The target is a heavy-metal-associated domain-containing protein from Flavobacteriaceae. Its site spans helical surfaces and neighboring loops, and the binder is an antibody Fv.

Target sequence: MKNISLNIPDMQSAHCQMRVKNAIQDIDGISIDKVEPGTVSFTVANEQSQVLAIHAIEQAGYTVNPSDNQDTANDAPACCTTK

Starting design: VH: EVQLVESGGGLIQPGGSLRLSCAASGLTLSRYQISWVRQAPGKGLEWVSVISTVGITDYADSVKGRFTISRDNSKNTLYLQMNSLRAEDTAVYYCARLGVSSSSWGQGTLVTVSS VL: DIQMTQSPSSLSASVGDRVTITCQASQDIDGDVNWYQQKPGKAPKLLIYDASKLQTGVPSRFSGSGSGTDFTFTISSLQPEDIATYYCQQMYNYPYTFGQGTRLEIK

This is the structural model for those sequences.
């Protein structure tokens, strides 16, 4: 079991929070811990459930910024790339 | 400033292949789902394909099996490999970040499929 | 796939007129609709998101409303620079389908 927290800047309203919750709540191996403005936390049984959750949230049109090391991406966020 | 710049369009015969590129600056492509959207001359917008941040892809039925979306994170570049091209694939092709509260679009690259 | 049926396909109006464009989704998509403006030779520009929210920098004469299946885009007082084609797009699920477009002209 692994605890995952995702930053979702566009998920600020109750409507957006419900949209994100509905996108992931029926995924096998997932248990939603908390949904609050800009953040969703959940527990996953395996990495595949985490991948499906991120995909479902993005499919709903929301940008997902990982809050911890659930992926090993080396890319800087766009806001951190200055010219 | 976010910039998306498409390239690789041109004239090709039916049955041919073409690879489109979308180079990004001011935006790290691997952190967003990115789409290809096309517009035939004088026609409306048609969503073509998407790649998610976790590498999952999807396609419009009209291009499934012929087009492949991919991304090279080291070059911050999105690709659309188009095979078995048909006259109806003639369009301006845009790469776009499509979100619920924002969007970023390139200026498009023209693909013409004609004998 | 979710179809977005946009009406009218074209329309002509005078400066200062109130302009209304509609989109109907083939299924309930909550409020997950964006509205875009596209001027000739340019990429589309997002005006309205989440059915009713105005994008930063977009003039307040533009507005949107609706939920479920029926959505409306309004220009309260048409300006000469509003000549463009307008599209709705659903963001509920893949494929992110667009309406057919409404070509707006000034008389």
């Amino acid at each position: 079991m692994k605890n995952i927290s995702l930053n979702i800047p566009d998920m600020q309203s109750a409507h957006c929070q419900m949209r994100v919750k509905n996108a992931i709540q029926d995924i096998d191996g997932i248990s939603i811990d908390k949904v609050e403005p800009g953040t969703v936390s959940f527990t996953v049984a395996n990495e595949q459930s985490q991948v499906l959750a991120i995909h479902a949230i993005e499919q709903a049109g929301y940008t997902v910024n990982p809050s911890d090391n659930q992926d090993t991406a080396n890319d800087a966020p766009a806001c951190c790339t200055t010219k | 400033e976010v910039q998306l710049v498409e390239s690789g369009g041109g004239l090709i015969q039916p049955g041919g292949s073409l690879r489109l590129s979308c180079a990004a600056s001011g935006l790290t492509l691997s952190r967003y789902q990115i789409s290809w959207v096309r517009q035939a001359p004088g026609k409306g917008l048609e969503w073509v394909s998407v790649i998610s941040t976790v590498g999952i892809t999807d396609y419009a039925d009209s291009v499934k099996g012929r087009f492949t979306i991919s991304r090279d994170n080291s070059k911050n570049t999105l690709y659309l490999q188009m095979n078995s091209l048909r006259a109806e694939d003639t369009a301006v092709y845009y790469c776009a970040r499509l979100g619920v509260s924002s969007s970023s679009w390139g200026q498009g690259t023209l693909v013409t499929v004609s004998s | 796939d979710i179809q977005m049926t946009q009406s009218p396909s074209s329309l002509s109006a005078s400066v200062g007129d109130r302009v209304t464009i509609t989109c109907q989704a083939s299924q309930d998509i909550d409020g997950d609709v964006n509205w875009y403006q596209q001027k000739p030779g340019k990429a589309p520009k997002l005006l309205i998101y989440d059915a009713s929210k105005l994008q930063t920098g977009v003039p307040s004469r533009f507005s949107g409303s609706g939920s479920g299946t029926d959505f409306t885009f309004t220009i309260s007082s048409l300006q000469p620079e509003d000549i463009a084609t307008y599209y709705c797009q659903q963001m509920y699920n893949y494929p992110y389908t667009f309406g057919q477009g409404t070509r707006l002209e000034i008389k």

All structures and effects described here are computed predictions rather than measurements, and they may not reflect real binding. Residues are numbered sequentially along each chain.

At the start, heavy-chain Gln33 and Thr53 hydrogen-bond to target Glu58, while heavy-chain Val54 and Ile56 rest on the same helix. Heavy-chain Val100 pairs its backbone with that of target Gly61. The light chain meets target His15, Arg19 and Gln59.

Trial 1 combines heavy-chain V100S and light-chain Y94S. With these applied, binding is presumably reduced. Heavy-chain Val100 sits against target Asp10, Gly61 and Tyr62, and light-chain Tyr94 against target His55 and Gln59. Serines probably give up much of this packing, but the variant has no reliable pose to check. The starting design remains the current lead.

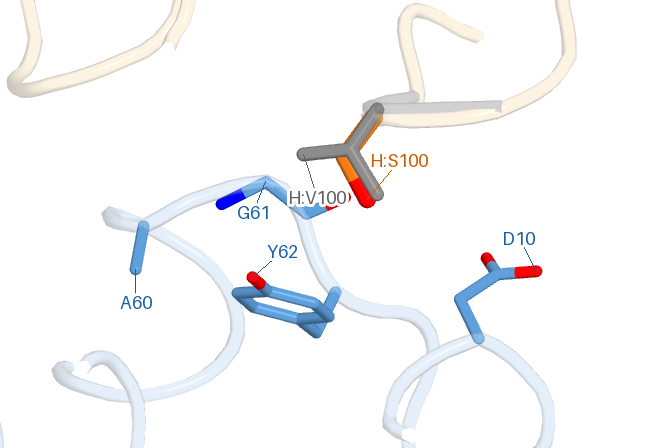
Heavy-chain V100S is overlaid on the earlier pose near target Asp10, Gly61 and Tyr62, with the old side chain gray, the new one orange and target residues blue. Each close-up shows one of several predicted models, with close polar atoms joined by dashes; the text counts only contacts that most of the models share.

In trial 2, when heavy-chain L27W and V54W are modeled, the complex is destabilized. Heavy-chain Leu27 has no consistent target contact, whereas Val54 of that chain fits against target Val51 and Ile54. Tryptophan may be too bulky for this patch, though the variant's placement is uncertain and either mutation could be responsible.

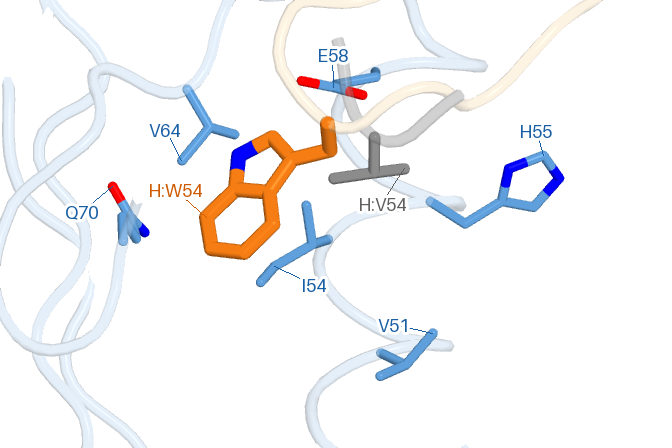
Heavy-chain V54W is shown with target Val51, Ile54, His55 and Glu58.

Trial 3, heavy-chain Q33T with light-chain D32E, is expected to weaken binding. Heavy-chain Gln33 hydrogen-bonds to the backbone of target Glu58, and light-chain Asp32 forms a salt bridge with target Arg19. Threonine may be too short for the first contact, and the longer glutamate may misalign the second. No dependable pose is available to test either idea.

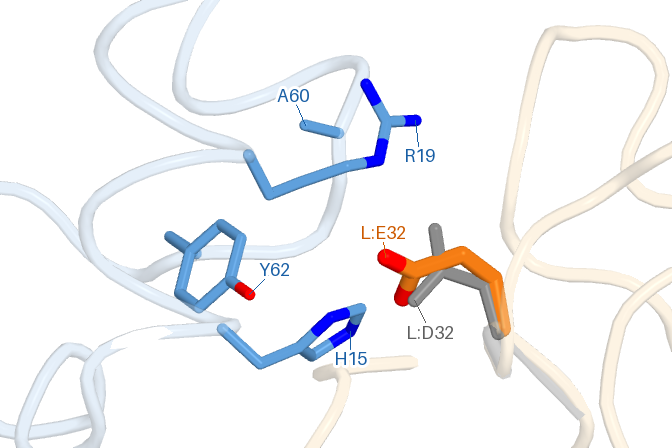
Light-chain D32E is overlaid on the earlier pose near target His15 and Arg19.

In trial 4, heavy-chain L27A and I56F are predicted to be neutral for binding. Heavy-chain position 27 still lacks a steady contact. Where heavy-chain Ile56 touches target His55, phenylalanine also reaches target Val51 and Leu52. The ring seems to fit, but its broader contact brings no evident gain, and neither mutation is kept.

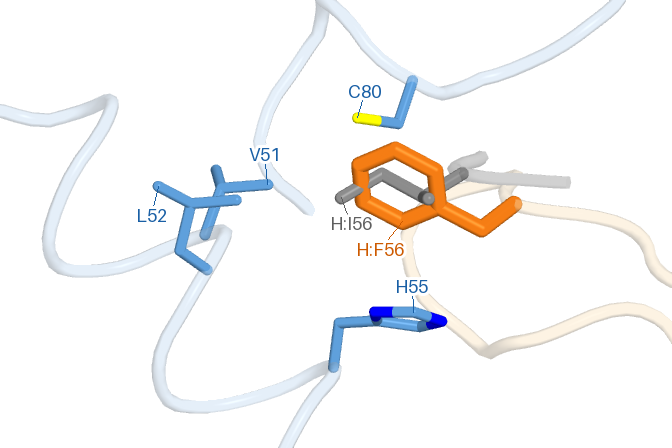
Heavy-chain I56F is shown with target Val51, Leu52 and His55.

Trial 5 applies heavy-chain G99N and light-chain Y94F, and binding is presumably maintained. Heavy-chain Gly99 only grazes target Gly61, while asparagine hydrogen-bonds to target Asp10 and Thr63. Light-chain Phe94 keeps contact with target Gln59 but loses target His55, and light-chain Asn93 loses its hydrogen bond to that glutamine. Gains and losses may cancel, and the current lead stands.

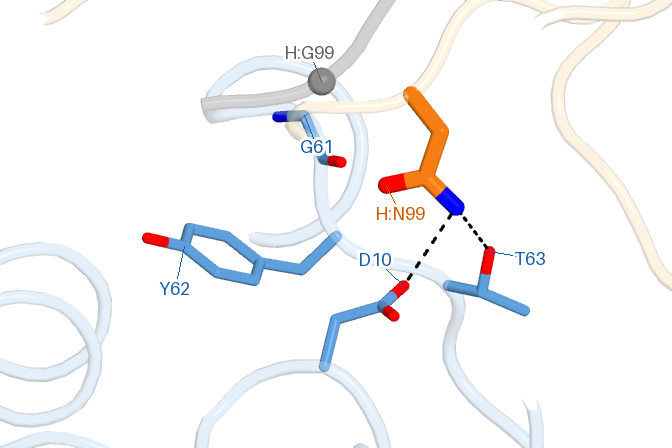
Heavy-chain G99N is shown with target Asp10, Gly61 and Thr63.

When heavy-chain T28F and S101P are modeled in trial 6, the complex is destabilized. Heavy-chain Thr28 has no stable contact, but heavy-chain Ser101 hydrogen-bonds to target Asp10. Proline removes the hydroxyl and restricts the backbone, which could distort the loop, although the variant cannot be placed with confidence.

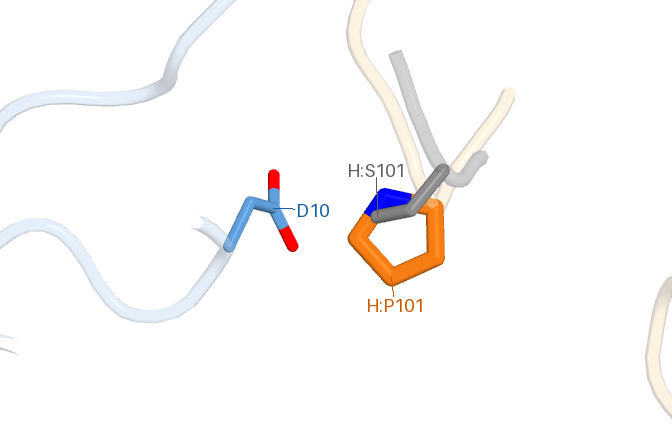
Heavy-chain S101P is overlaid on the earlier pose near target Asp10.

Trial 7, heavy-chain R31D with light-chain D32A, is expected to improve binding greatly. Heavy-chain Arg31 hydrogen-bonds to target Asn65. Aspartate instead lies against target Pro66 and Ser67 and bonds to that serine's backbone and side chain, despite the like charge of target Asp68 nearby.

Light-chain Ala32 gives up the salt bridge to target Arg19, and light-chain Tyr92 also loses hold of it, but light-chain Asp30 and Asp50 now pair with that arginine. The smaller side chain may allow this rearrangement, though neither mutation can be credited alone. Both enter the current lead.

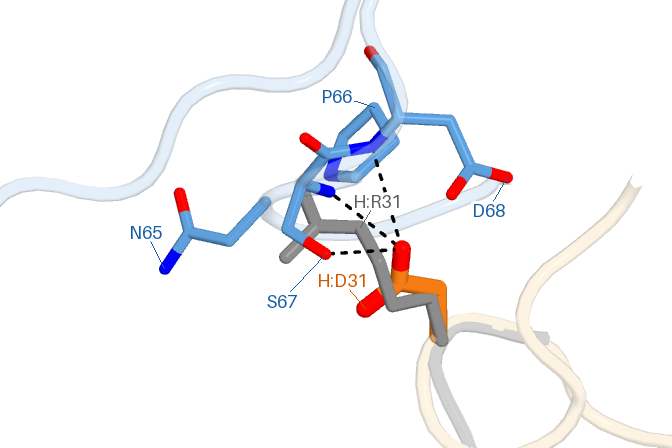
Heavy-chain R31D is shown near target Asn65, Pro66, Ser67 and Asp68, with the old binder overlaid on the new pose.

In trial 8, heavy-chain D31R and S101L are computed to be unfavorable for binding. The restored arginine loses the bonds to target Ser67 and only brushes target Thr63 and Val64. Leucine touches target Asp10 but cannot supply serine's hydrogen bond. Both losses of polar contact plausibly contribute.

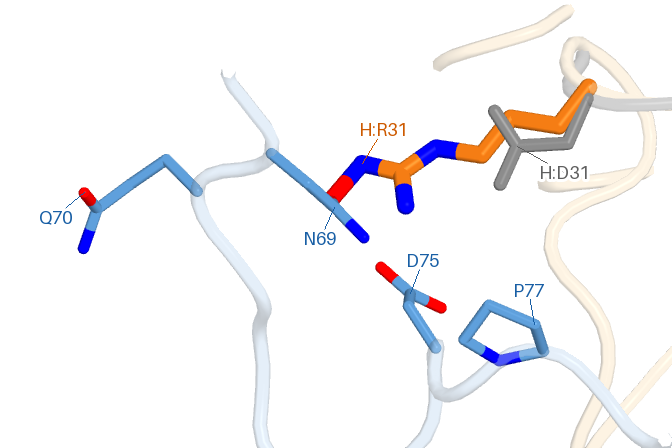
Heavy-chain D31R is shown with target Asn69, Gln70, Asp75 and Pro77, with the old binder overlaid on the new pose.

With heavy-chain V100I and light-chain Y49G applied in trial 9, binding is presumably enhanced. Heavy-chain Ile100 retains the backbone bond to target Gly61 and the packing against target Gly61 and Tyr62, but drops valine's contacts with target Asp10 and Cys79. Removing light-chain Tyr49, a framework residue, ends its contacts with target Ala78. These losses do not explain the gain. Both mutations are carried forward.

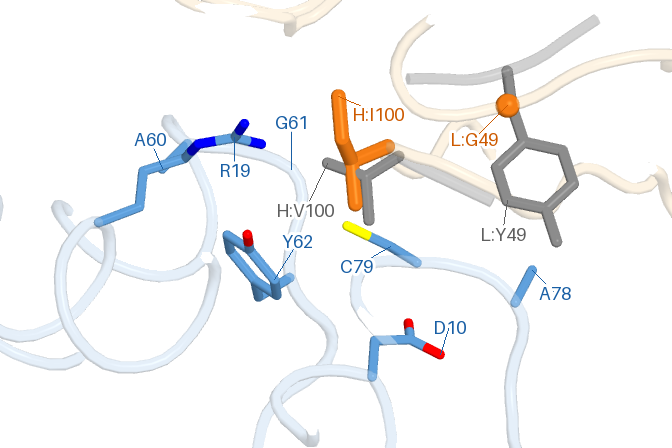
Heavy-chain V100I and light-chain Y49G are shown with target Asp10, Gly61, Tyr62, Ala78 and Cys79.

When heavy-chain D31N and S52E are modeled in trial 10, the complex is strongly destabilized. Heavy-chain Asp31 bonds to target Ser67, and heavy-chain Ser52 lies just beside target His55 and Glu58. Glutamate there could crowd the helix and repel target Glu58, while asparagine could alter the serine bonds. Without a trustworthy pose, both explanations are tentative.

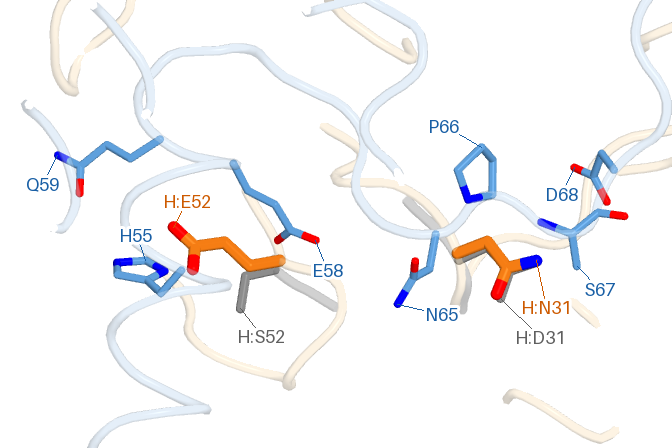
Heavy-chain D31N and S52E are overlaid on the earlier pose near target His55, Glu58, Ser67 and Asp68.

Trial 11, heavy-chain T28R with light-chain M91L, is expected to leave binding about as it is. Heavy-chain Thr28 by now hydrogen-bonds to target Asp68, and arginine loses this contact despite its complementary charge. Light-chain Leu91, like methionine, only skims target Gln59, Ala60 and Gly61. Neither position appears decisive, and the current lead is unchanged.

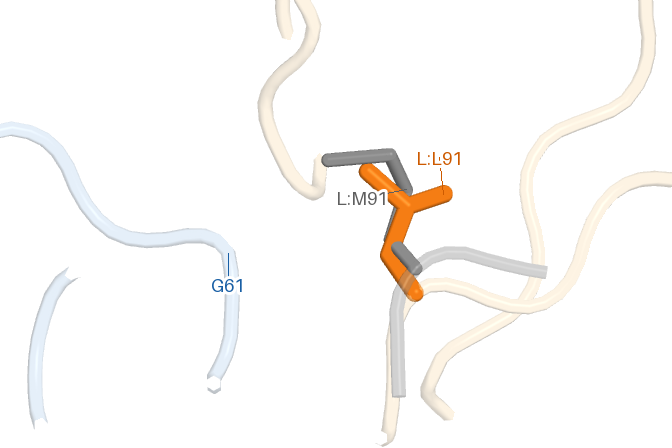
Light-chain M91L is shown with target Gly61.

In trial 12, heavy-chain S52G and S101Y are predicted to be favorable for binding. Heavy-chain Ser101 at this stage only grazes target Ala78. Tyrosine spreads across target Asp10, Cys16, Asn74 and Asp75, hydrogen-bonding to the last two, and light-chain Lys53 gains a bond to the backbone of target Asn74. Heavy-chain Gly52 hardly contacts target Glu58 but may ease the fit against the helix. The pair joins the current lead.

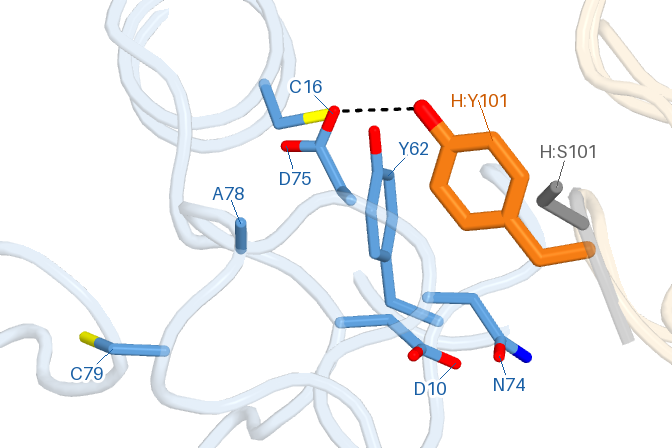
Heavy-chain S101Y is shown with target Asp10, Cys16, Asn74 and Asp75.

With light-chain D30S and G31D applied in trial 13, binding is presumably reduced. Light-chain Asp30 hydrogen-bonds to target His15 and forms a salt bridge with target Arg19, whereas serine scarcely reaches either. The new light-chain Asp31 touches the histidine without restoring the bridge, suggesting that the charge's exact position matters.

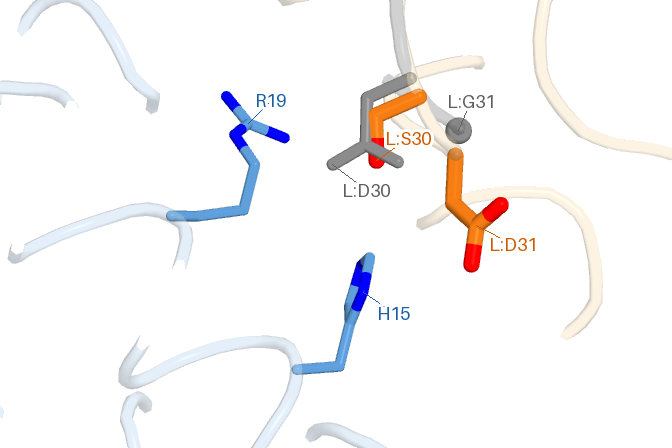
Light-chain D30S and G31D are shown with target His15 and Arg19.

When heavy-chain Y32K and V54S are modeled in trial 14, the complex is greatly destabilized. Lysine, like tyrosine, rests against target Thr63, but serine surrenders most of valine's contact with target Val51 and Ile54. Hydrogen bonds from heavy-chain Asp31 to target Ser67 and from heavy-chain Tyr101 to target Asp75 also disappear. Lost hydrophobic packing and a wider loosening probably combine.

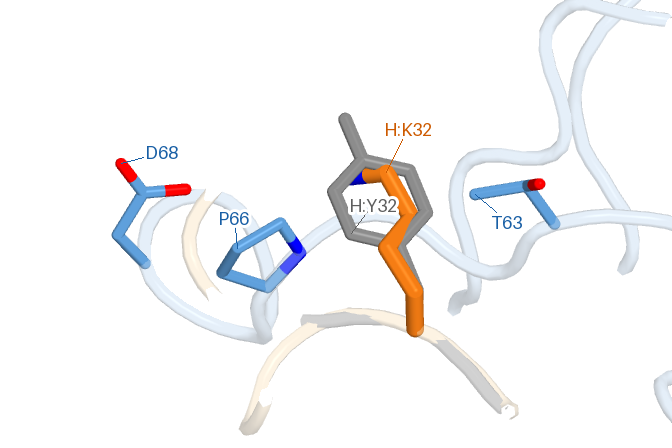
Heavy-chain Y32K is shown with target Thr63, Pro66 and Asp68.

Trial 15, heavy-chain Y101S with light-chain M91L, is expected to leave binding essentially unchanged. Serine trades the tyrosine's broad contacts for packing against target Cys79, while light-chain position 91 remains marginal. This suggests that heavy-chain Tyr101 is dispensable and that heavy-chain S52G may have mattered in trial 12, although no variant isolates it. Neither new mutation is kept.

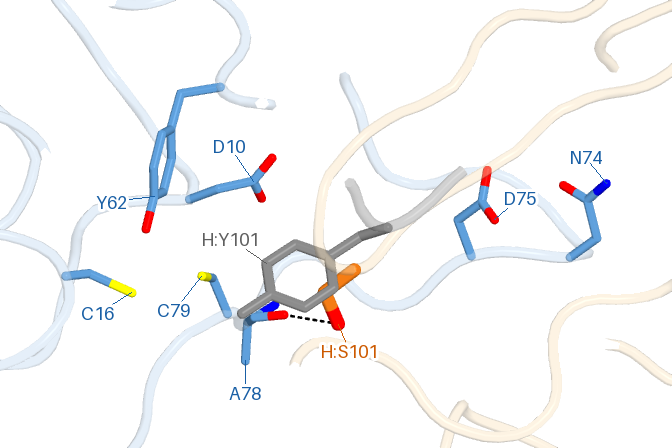
Heavy-chain Y101S is shown with target Asp10, Asn74, Asp75 and Cys79.

The best design overall comes from trial 12 and is predicted to bind far better than the start, with a confidently modeled interface. It carries heavy-chain R31D, S52G, V100I and S101Y, and light-chain D32A and Y49G.

Final design: VH: EVQLVESGGGLIQPGGSLRLSCAASGLTLSDYQISWVRQAPGKGLEWVSVIGTVGITDYADSVKGRFTISRDNSKNTLYLQMNSLRAEDTAVYYCARLGIYSSSWGQGTLVTVSS VL: DIQMTQSPSSLSASVGDRVTITCQASQDIDGAVNWYQQKPGKAPKLLIGDASKLQTGVPSRFSGSGSGTDFTFTISSLQPEDIATYYCQQMYNYPYTFGQGTRLEIK

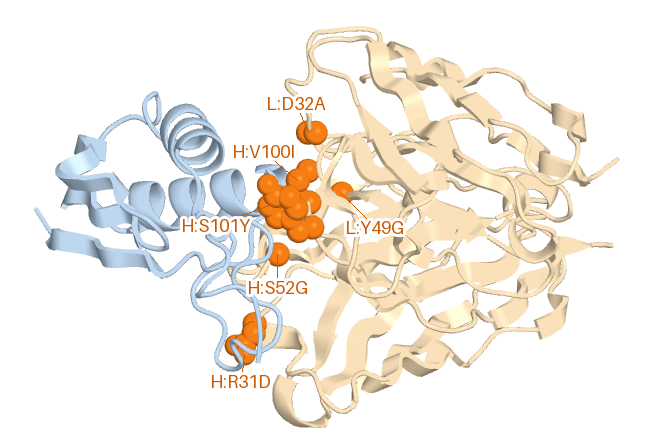
The final complex is shown with the target pale blue, the binder pale orange and the side chains that differ from the start as orange spheres.

Along the target helix bearing Glu58, the predictions favor hydrogen bonds from heavy-chain Gln33 and Thr53 and light-chain Tyr96. They also favor a compact hydrophobic residue at heavy-chain 54, a hydrophobic one at heavy-chain 56 and an aromatic ring at light-chain 94. The target's loops suit a branched hydrophobic residue at heavy-chain 100 beside target Gly61, tyrosine at heavy-chain 32 beside target Thr63, and aspartate at heavy-chain 31 beside target Ser67. Target Arg19 is best met by light-chain Asp30 and Asp50, with a small residue at light-chain 32. Heavy-chain 101 accepts tyrosine or serine.

Because the mutations come in pairs, what to avoid is less certain. The predictions disfavor designs with serine or tryptophan at heavy-chain 54, glutamate at heavy-chain 52, serine at heavy-chain 100, proline or leucine at heavy-chain 101, or the negative charge moved off light-chain 30.